# Fitting a minibinder to a DUF2288 protein

The surface this binder covers combines the side of a helix, several loop residues and a stretch of β-strand that carries a tryptophan. It belongs to a DUF2288 domain-containing protein from Gammaproteobacteria, and the 70-residue binder meets it mainly through its second helix, the end of its first and the loop between them. All structures and outcomes here are model predictions, with nothing measured by experiment.

Target: MTIDNDDTLSIHDKINRETARIPWAELATHFAAGHLITVSSELDLIDVAQALAKDNTAHFQAWIGSGQVMSTSDSQAIEWQADNKELWAVVIKPWILVQPVK

Starting binder: SEEEKKKTEYLKKKVKEAMKEALKKPGVSTRVLLEALSIERMLESGNLNMKELEELDEELDEIIEYIDSQ

The predicted pose of the binder on its target:
């Protein structure tokens, strides 16, 4: 289905516009709360956020099963805290999907 | 402590089994998959008191019941 967005942004475009570049220090409390989700560099962060917003279960089952989408790990947190790593972040409440900035 | 540590390890196994089942069932919502991941992360932190652990146990029971109904 093709969405006409002459007057209205698509869900994908809205998510893309809301994607932010955030240093680890501002994400650390969300990691401790269990709400930080790491998205593999092999995936498009916006596509994953859209799948979550649209409840695309099949994609998430595959991504979680393959390890491409995971709860942010202790080792990632240690690594990212050391450099105050900047991350691309998308909020789909209560979760924040993150992907490291290259 | 020792009771909290034992409860934590019990819940870690329970959520891992729940996620294993959730990944097999096509009707499970993405939000429930992420709720289970969030519980797993919180249990890995090791900073939960018994009241918090009992609350997570109740939440996990509800998740498991939902998964089983799918």
């Amino acid at each position: 289905m093709t969405i006409d967005n002459d007057d209205t942004l698509s869900i994908h475009d809205k998510i893309n516009r809301e994607t932010a570049r955030i240093p680890w220090a501002e994400l650390a409390t969300h990691f401790a709360a269990g709400h930080l989700i790491t998205v593999s560099s092999e995936l498009d962060l916006i596509d994953v956020a859209q799948a979550l917003a649209k409840d695309n279960t099949a994609h998430f089952q595959a991504w979680i099963g393959s390890g491409q989408v995971m709860s942010t790990s202790d080792s990632q947190a240690i690594e990212w805290q050391a450099d105050n790593k900047e991350l691309w972040a998308v909020v789909i409440k209560p979760w924040i999907l993150v992907q490291p900035v290259k | 402590s020792e009771e909290e540590k034992k409860k934590t390890e019990y819940l870690k196994k329970k959520v891992k089994e729940a996620m294993k089942e959730a990944l097999k069932k096509p009707g499970v919502s993405t939000r429930v998959l992420l709720e289970a991941l969030s519980i797993e992360r919180m249990l890995e932190s090791g900073n939960l008191n018994m009241k918090e652990l009992e609350e997570l146990d109740e939440e996990l029971d509800e998740i498991i019941e939902y998964i089983d109904s799918q």

Each trial edits the parent, the best design so far, which changes only when an edit is carried forward. Edited residues always belong to the binder.

## Helix 2 and its neighbour, helix 1

Problem 1. T30, at the start of helix 2, lies against target D55, N56, T57 and F60, and hydrogen-bonds to D55 through side chain and backbone. Imagine a binder differing only by T30G. How would its predicted affinity compare?

Solution. It is predicted to be lower. Glycine keeps the backbone bond but gives up the packing, and binder L33 loses target F60. The site probably needs a side chain to fill it.

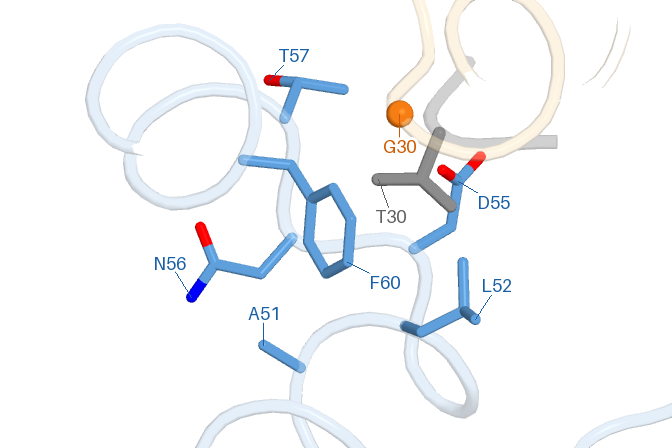
T30G beside target D55, N56, T57 and F60, with the old side chain gray, the new one orange and target residues blue. Only one of the repeated predictions is pictured each time, with dashes for its possible hydrogen bonds; the description keeps to bonds found in a majority of the models.

Problem 2. L23 in helix 1 rests on target Q61 and I64, while L33 in helix 2 touches both, plus F60. How would you characterise the predicted effect of L23M/L33I?

Solution. It is strongly unfavourable. M23 keeps its partners, but I33 retains only Q61, and binder L37 parts from target I64. Looser hydrophobic packing is a plausible cause, though this trial cannot separate the edits.

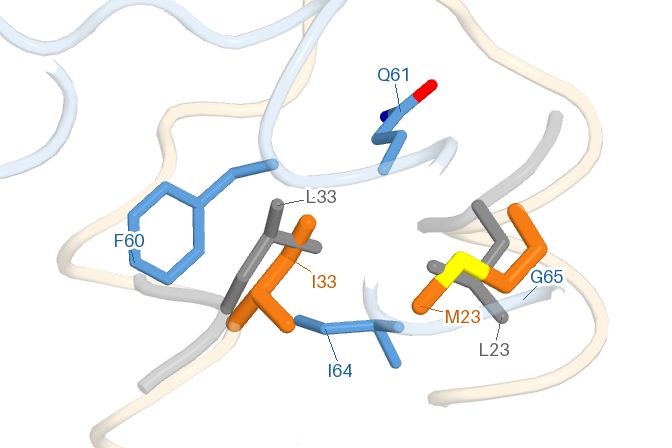
L23M/L33I with target F60, Q61, I64 and G65.

Problem 3. Now take L33I alone, again replacing the leucine on target F60, Q61 and I64. Would you estimate that it improves, impairs or maintains binding?

Solution. It likely impairs binding severely. I33 reaches Q61 and I64 but misses F60, and binder L37 again loses I64. Isoleucine branches nearer the backbone than leucine, so shape seems to matter as much as hydrophobicity. This edit could account for the previous result by itself.

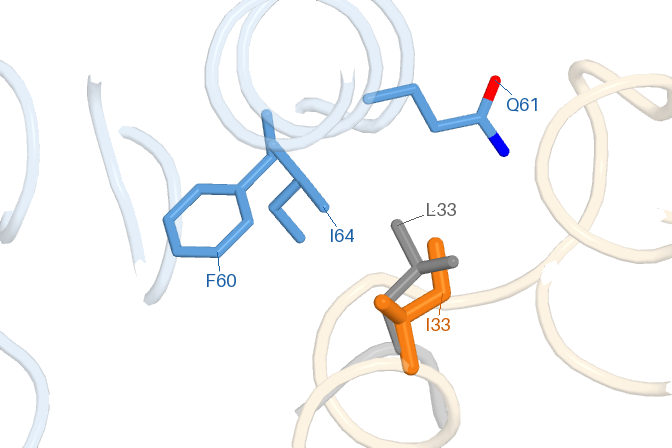
L33I with target F60, Q61 and I64.

## The end of helix 1 and the loop

Problem 4. A22, near the end of helix 1, hydrogen-bonds to target Q61 through its backbone. What is A22R likely to do to binding?

Solution. It is expected to diminish it greatly. No reliable bound arrangement emerges, so contacts cannot explain why. A long, charged side chain may disturb the binder's own packing here.

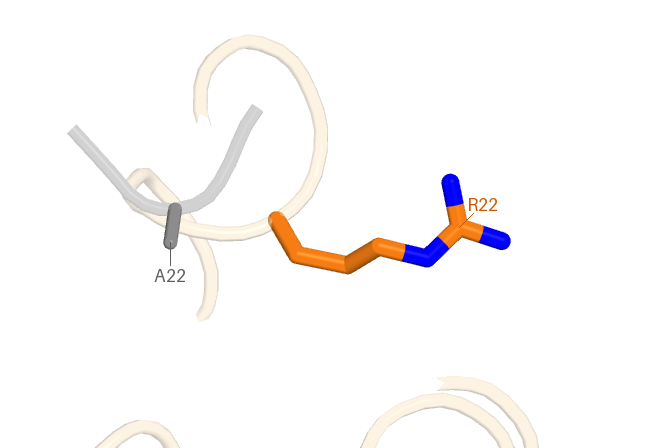
A22R, with no target residue near enough to be drawn.

Problem 5. The backbone of loop residue K25 bonds to target Q61, and T30 sits against target D55, N56, T57 and F60. Is K25H/T30L predicted to improve binding?

Solution. No, predicted binding is far worse, and the binder cannot be placed with confidence. Leucine may crowd the threonine's site, but the histidine could also be responsible.

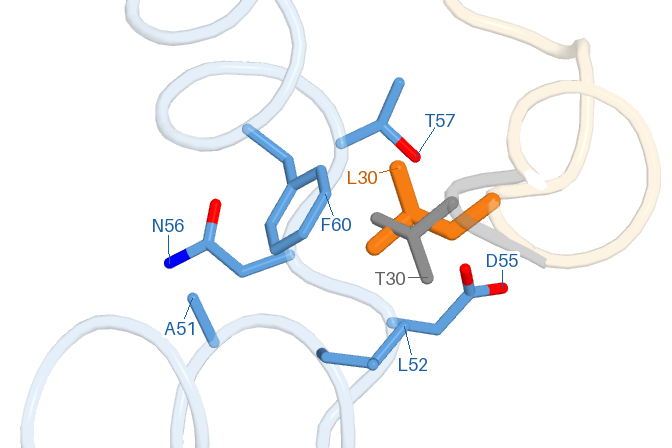
T30L with target L52, D55, N56, T57 and F60.

Problem 6. Imagine changing only the leucines that share target Q61 and I64, with L23I/L33E. How would predicted affinity compare with the parent's?

Solution. It comes out much lower, with no dependable model of the complex. A charged glutamate would probably be costly to bury against F60 and I64, although L23I may contribute too.

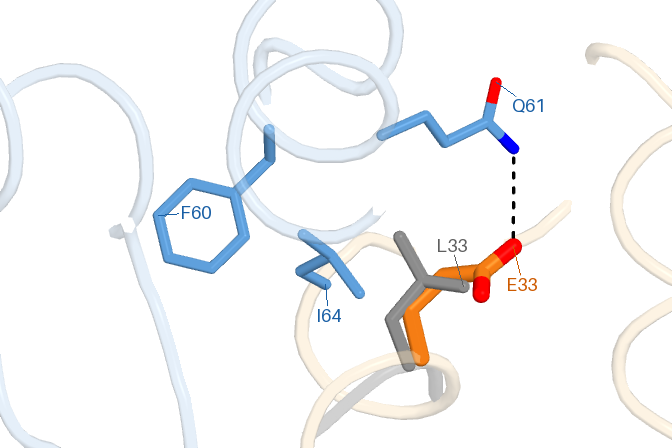
L33E with target F60, Q61 and I64.

Problem 7. L23 leans on target Q61 and I64, and the backbone of loop residue V28 bonds to target T57. How would you characterise the modelled effect of L23F/V28P?

Solution. Modelled binding suffers badly, and the binder's position becomes uncertain. Proline restricts the backbone and lacks an amide hydrogen, while phenylalanine adds bulk. Either could upset this corner.

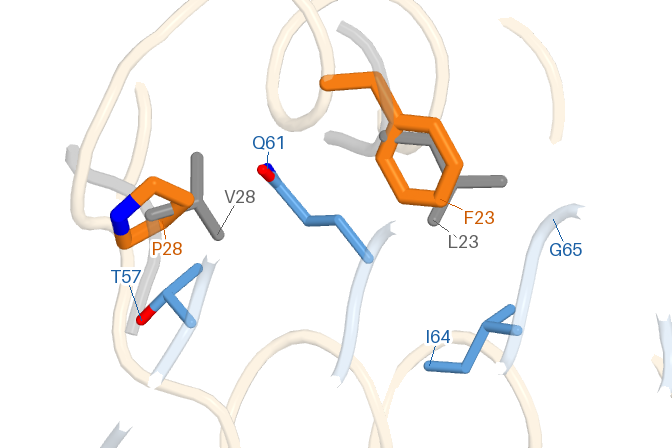
L23F/V28P with target T57, Q61, I64 and G65.

## Where the loop enters helix 2

Problem 8. T30 offers target D55 a hydroxyl while nestling against N56, T57 and F60. Estimate whether T30I improves, impairs or maintains binding: which is likeliest?

Solution. It likely impairs binding by a wide margin. I30 loses the hydroxyl's bond but keeps the packing and adds target L52. Elsewhere, binder A22 loses its bond to Q61, and L33 leaves F60. The larger side chain may push its neighbours out of place.

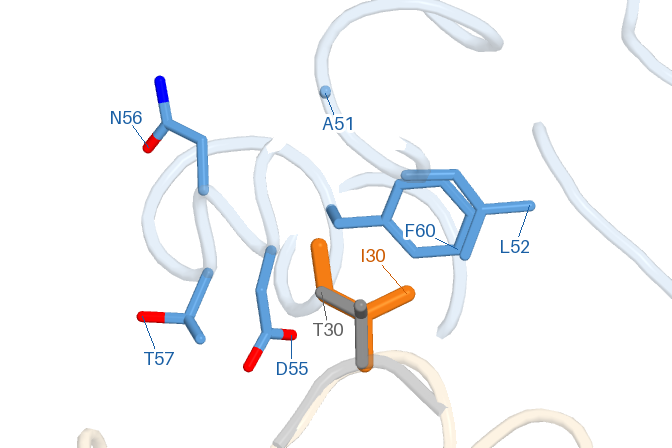
T30I with target L52, D55, N56, T57 and F60.

Problem 9. Loop residue S29 only grazes target D55 and T57, whereas L34 in helix 2 presses on target L52, F60 and W95. What is S29Y/L34Q likely to do?

Solution. Predicted binding falls sharply, with no trustworthy placement. Polar glutamine seems ill suited to those hydrophobic neighbours, but the bulky tyrosine cannot be ruled out.

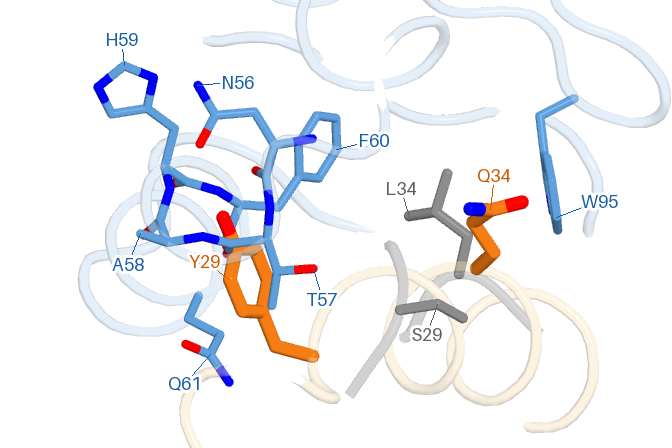
S29Y/L34Q laid onto the parent's pose, with target N56, T57, F60 and W95.

Problem 10. V28 holds target T57 by a backbone hydrogen bond. Is V28K predicted to improve binding?

Solution. No, the prediction is far worse and gives no convincing complex. Lysine could make the same backbone bond, so the contact does not explain this. Valine may help shape the loop.

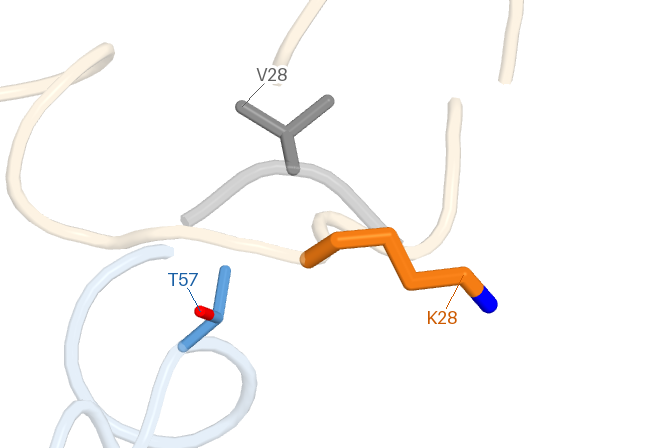
V28K with target T57.

Problem 11. Imagine T30V alone, at the threonine that bonds to target D55 and touches N56, T57 and F60. How would predicted affinity compare?

Solution. It is predicted to be higher, and T30V is carried forward. Valine gives up the side-chain hydrogen bond, keeps the backbone bond and packing, and adds target L52. Isoleucine reaches L52 as well, so the advantage probably lies in offering a nonpolar surface at threonine's size.

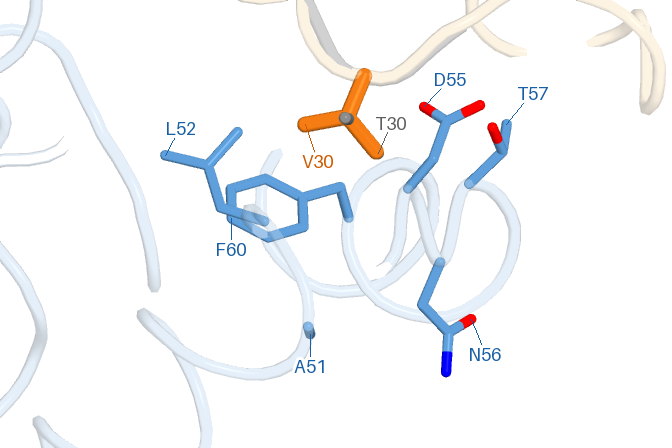
T30V with target L52, D55, N56, T57 and F60.

## Further along helix 2

Problem 12. M42 makes only glancing contact with target A33. How would you characterise the predicted effect of M42L?

Solution. It is favourable, so M42L joins T30V in the parent. Leucine settles onto target A33 and G34. These small residues leave a shallow surface that a compact, branched side chain may cover better than flexible methionine.

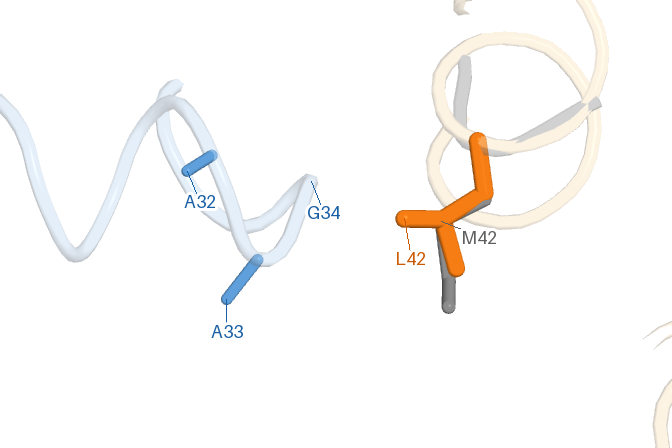
M42L with target A32, A33 and G34.

Problem 13. E35 lies against target W95. Would you estimate that E35Q improves, impairs or maintains binding?

Solution. It likely maintains binding, and the parent keeps E35. Glutamine rests on W95 too, suggesting that the side chain's shape matters more than its charge.

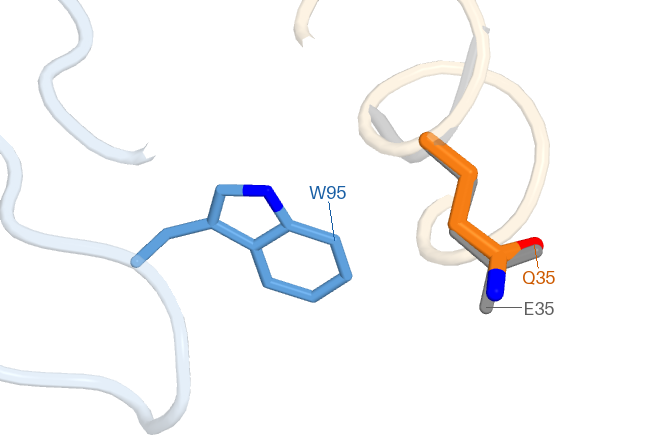
E35Q with target W95.

## Around the loop

Problem 14. K25 meets target Q61 through a backbone hydrogen bond. What is K25F likely to do to binding?

Solution. It is expected to weaken it greatly. The bond survives, but binder L33 loses target F60, as in several other unfavourable trials. The ring may shift the loop and helix 2, though the contacts do not show how.

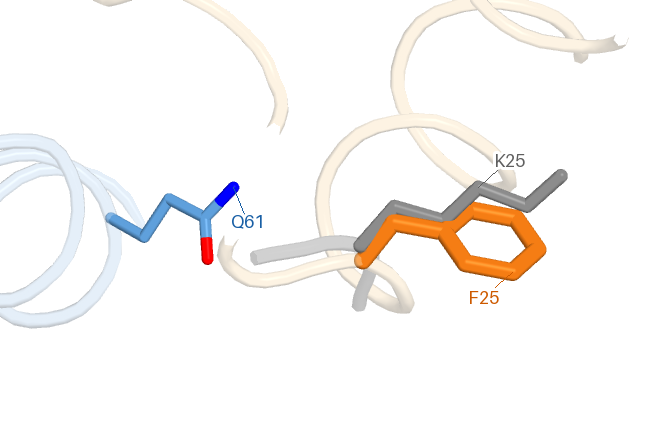
K25F with target Q61.

Problem 15. The backbone of A22 bonds to target Q61, and V30 sits among target L52, D55, N56, T57 and F60. Is A22Q/V30N predicted to improve binding?

Solution. No, predicted binding is worse. Q22 keeps its bond, and N30 hydrogen-bonds to the backbone of target A51 and N56. However, N30 stops packing against L52, D55 and N56, and binder V28 loses its bond to T57. The new polar contacts may not repay those losses, but neither edit is tested alone.

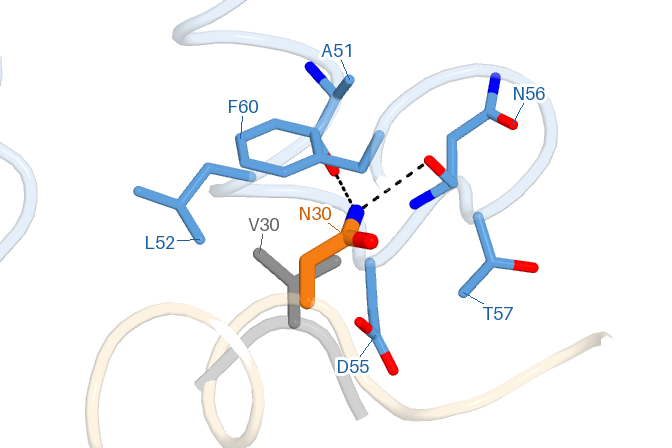
V30N with target A51, L52, D55, N56, T57 and F60.

## Helices 2 and 3

Problem 16. R41 in helix 2 lies on target F31 and G34 and forms a salt bridge with target D74. I67 in helix 3 has no lasting target contact. Imagine the parent with R41A/I67V. How would predicted affinity compare?

Solution. It is predicted to be higher, and both edits are kept. A41 just brushes target G34 and S71, and V67 has no steady contact either. Losing the salt bridge does not explain a gain. A smaller residue might let helix 2 sit closer, but neither edit can be credited separately.

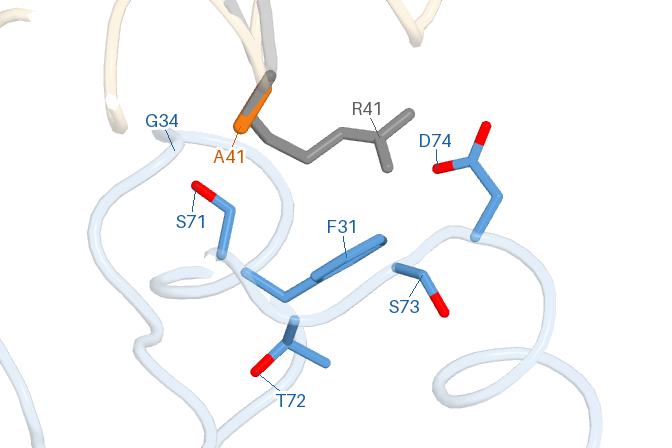
R41A with target F31, G34, S71 and D74.

## What the target wants

The best design carries T30V/R41A/M42L/I67V and is predicted to bind far better than the start, with a confidently modelled interface. Its L37 now also touches target I37 and makes a backbone hydrogen bond with target S71.

Final binder: SEEEKKKTEYLKKKVKEAMKEALKKPGVSVRVLLEALSIEALLESGNLNMKELEELDEELDEIIEYVDSQ

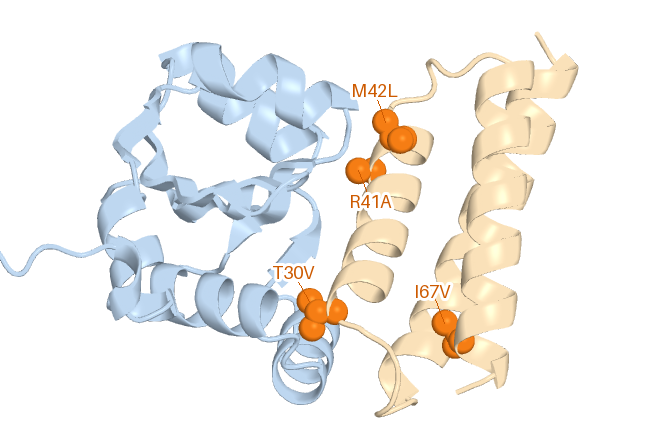
The final complex, with the target pale blue, the binder pale orange and side chains that differ from the start as orange spheres.

The predictions favor a closely fitted hydrophobic face. Valine at binder position 30 suits the site between target L52, D55 and F60, where glycine seems too small and isoleucine too large. Leucine is preferred over isoleucine at 33, against F60 and I64, and over methionine at 42, against target A33 and G34. Binder L23, L34 and L37 complete this face.

Around it, binder R31 and E35 rest on target W95, with glutamine an equal substitute at 35. Binder S38 hydrogen-bonds to W95 and the backbone of target G34. The salt bridge from position 41 appears dispensable, at least alongside I67V.

The predictions also favor keeping binder A22, K25 and V28, whose backbones hold target Q61 and T57. They argue against arginine at 22, phenylalanine at 25 and lysine at 28 and, less certainly because the evidence comes from paired edits, against polar side chains at 33 and 34.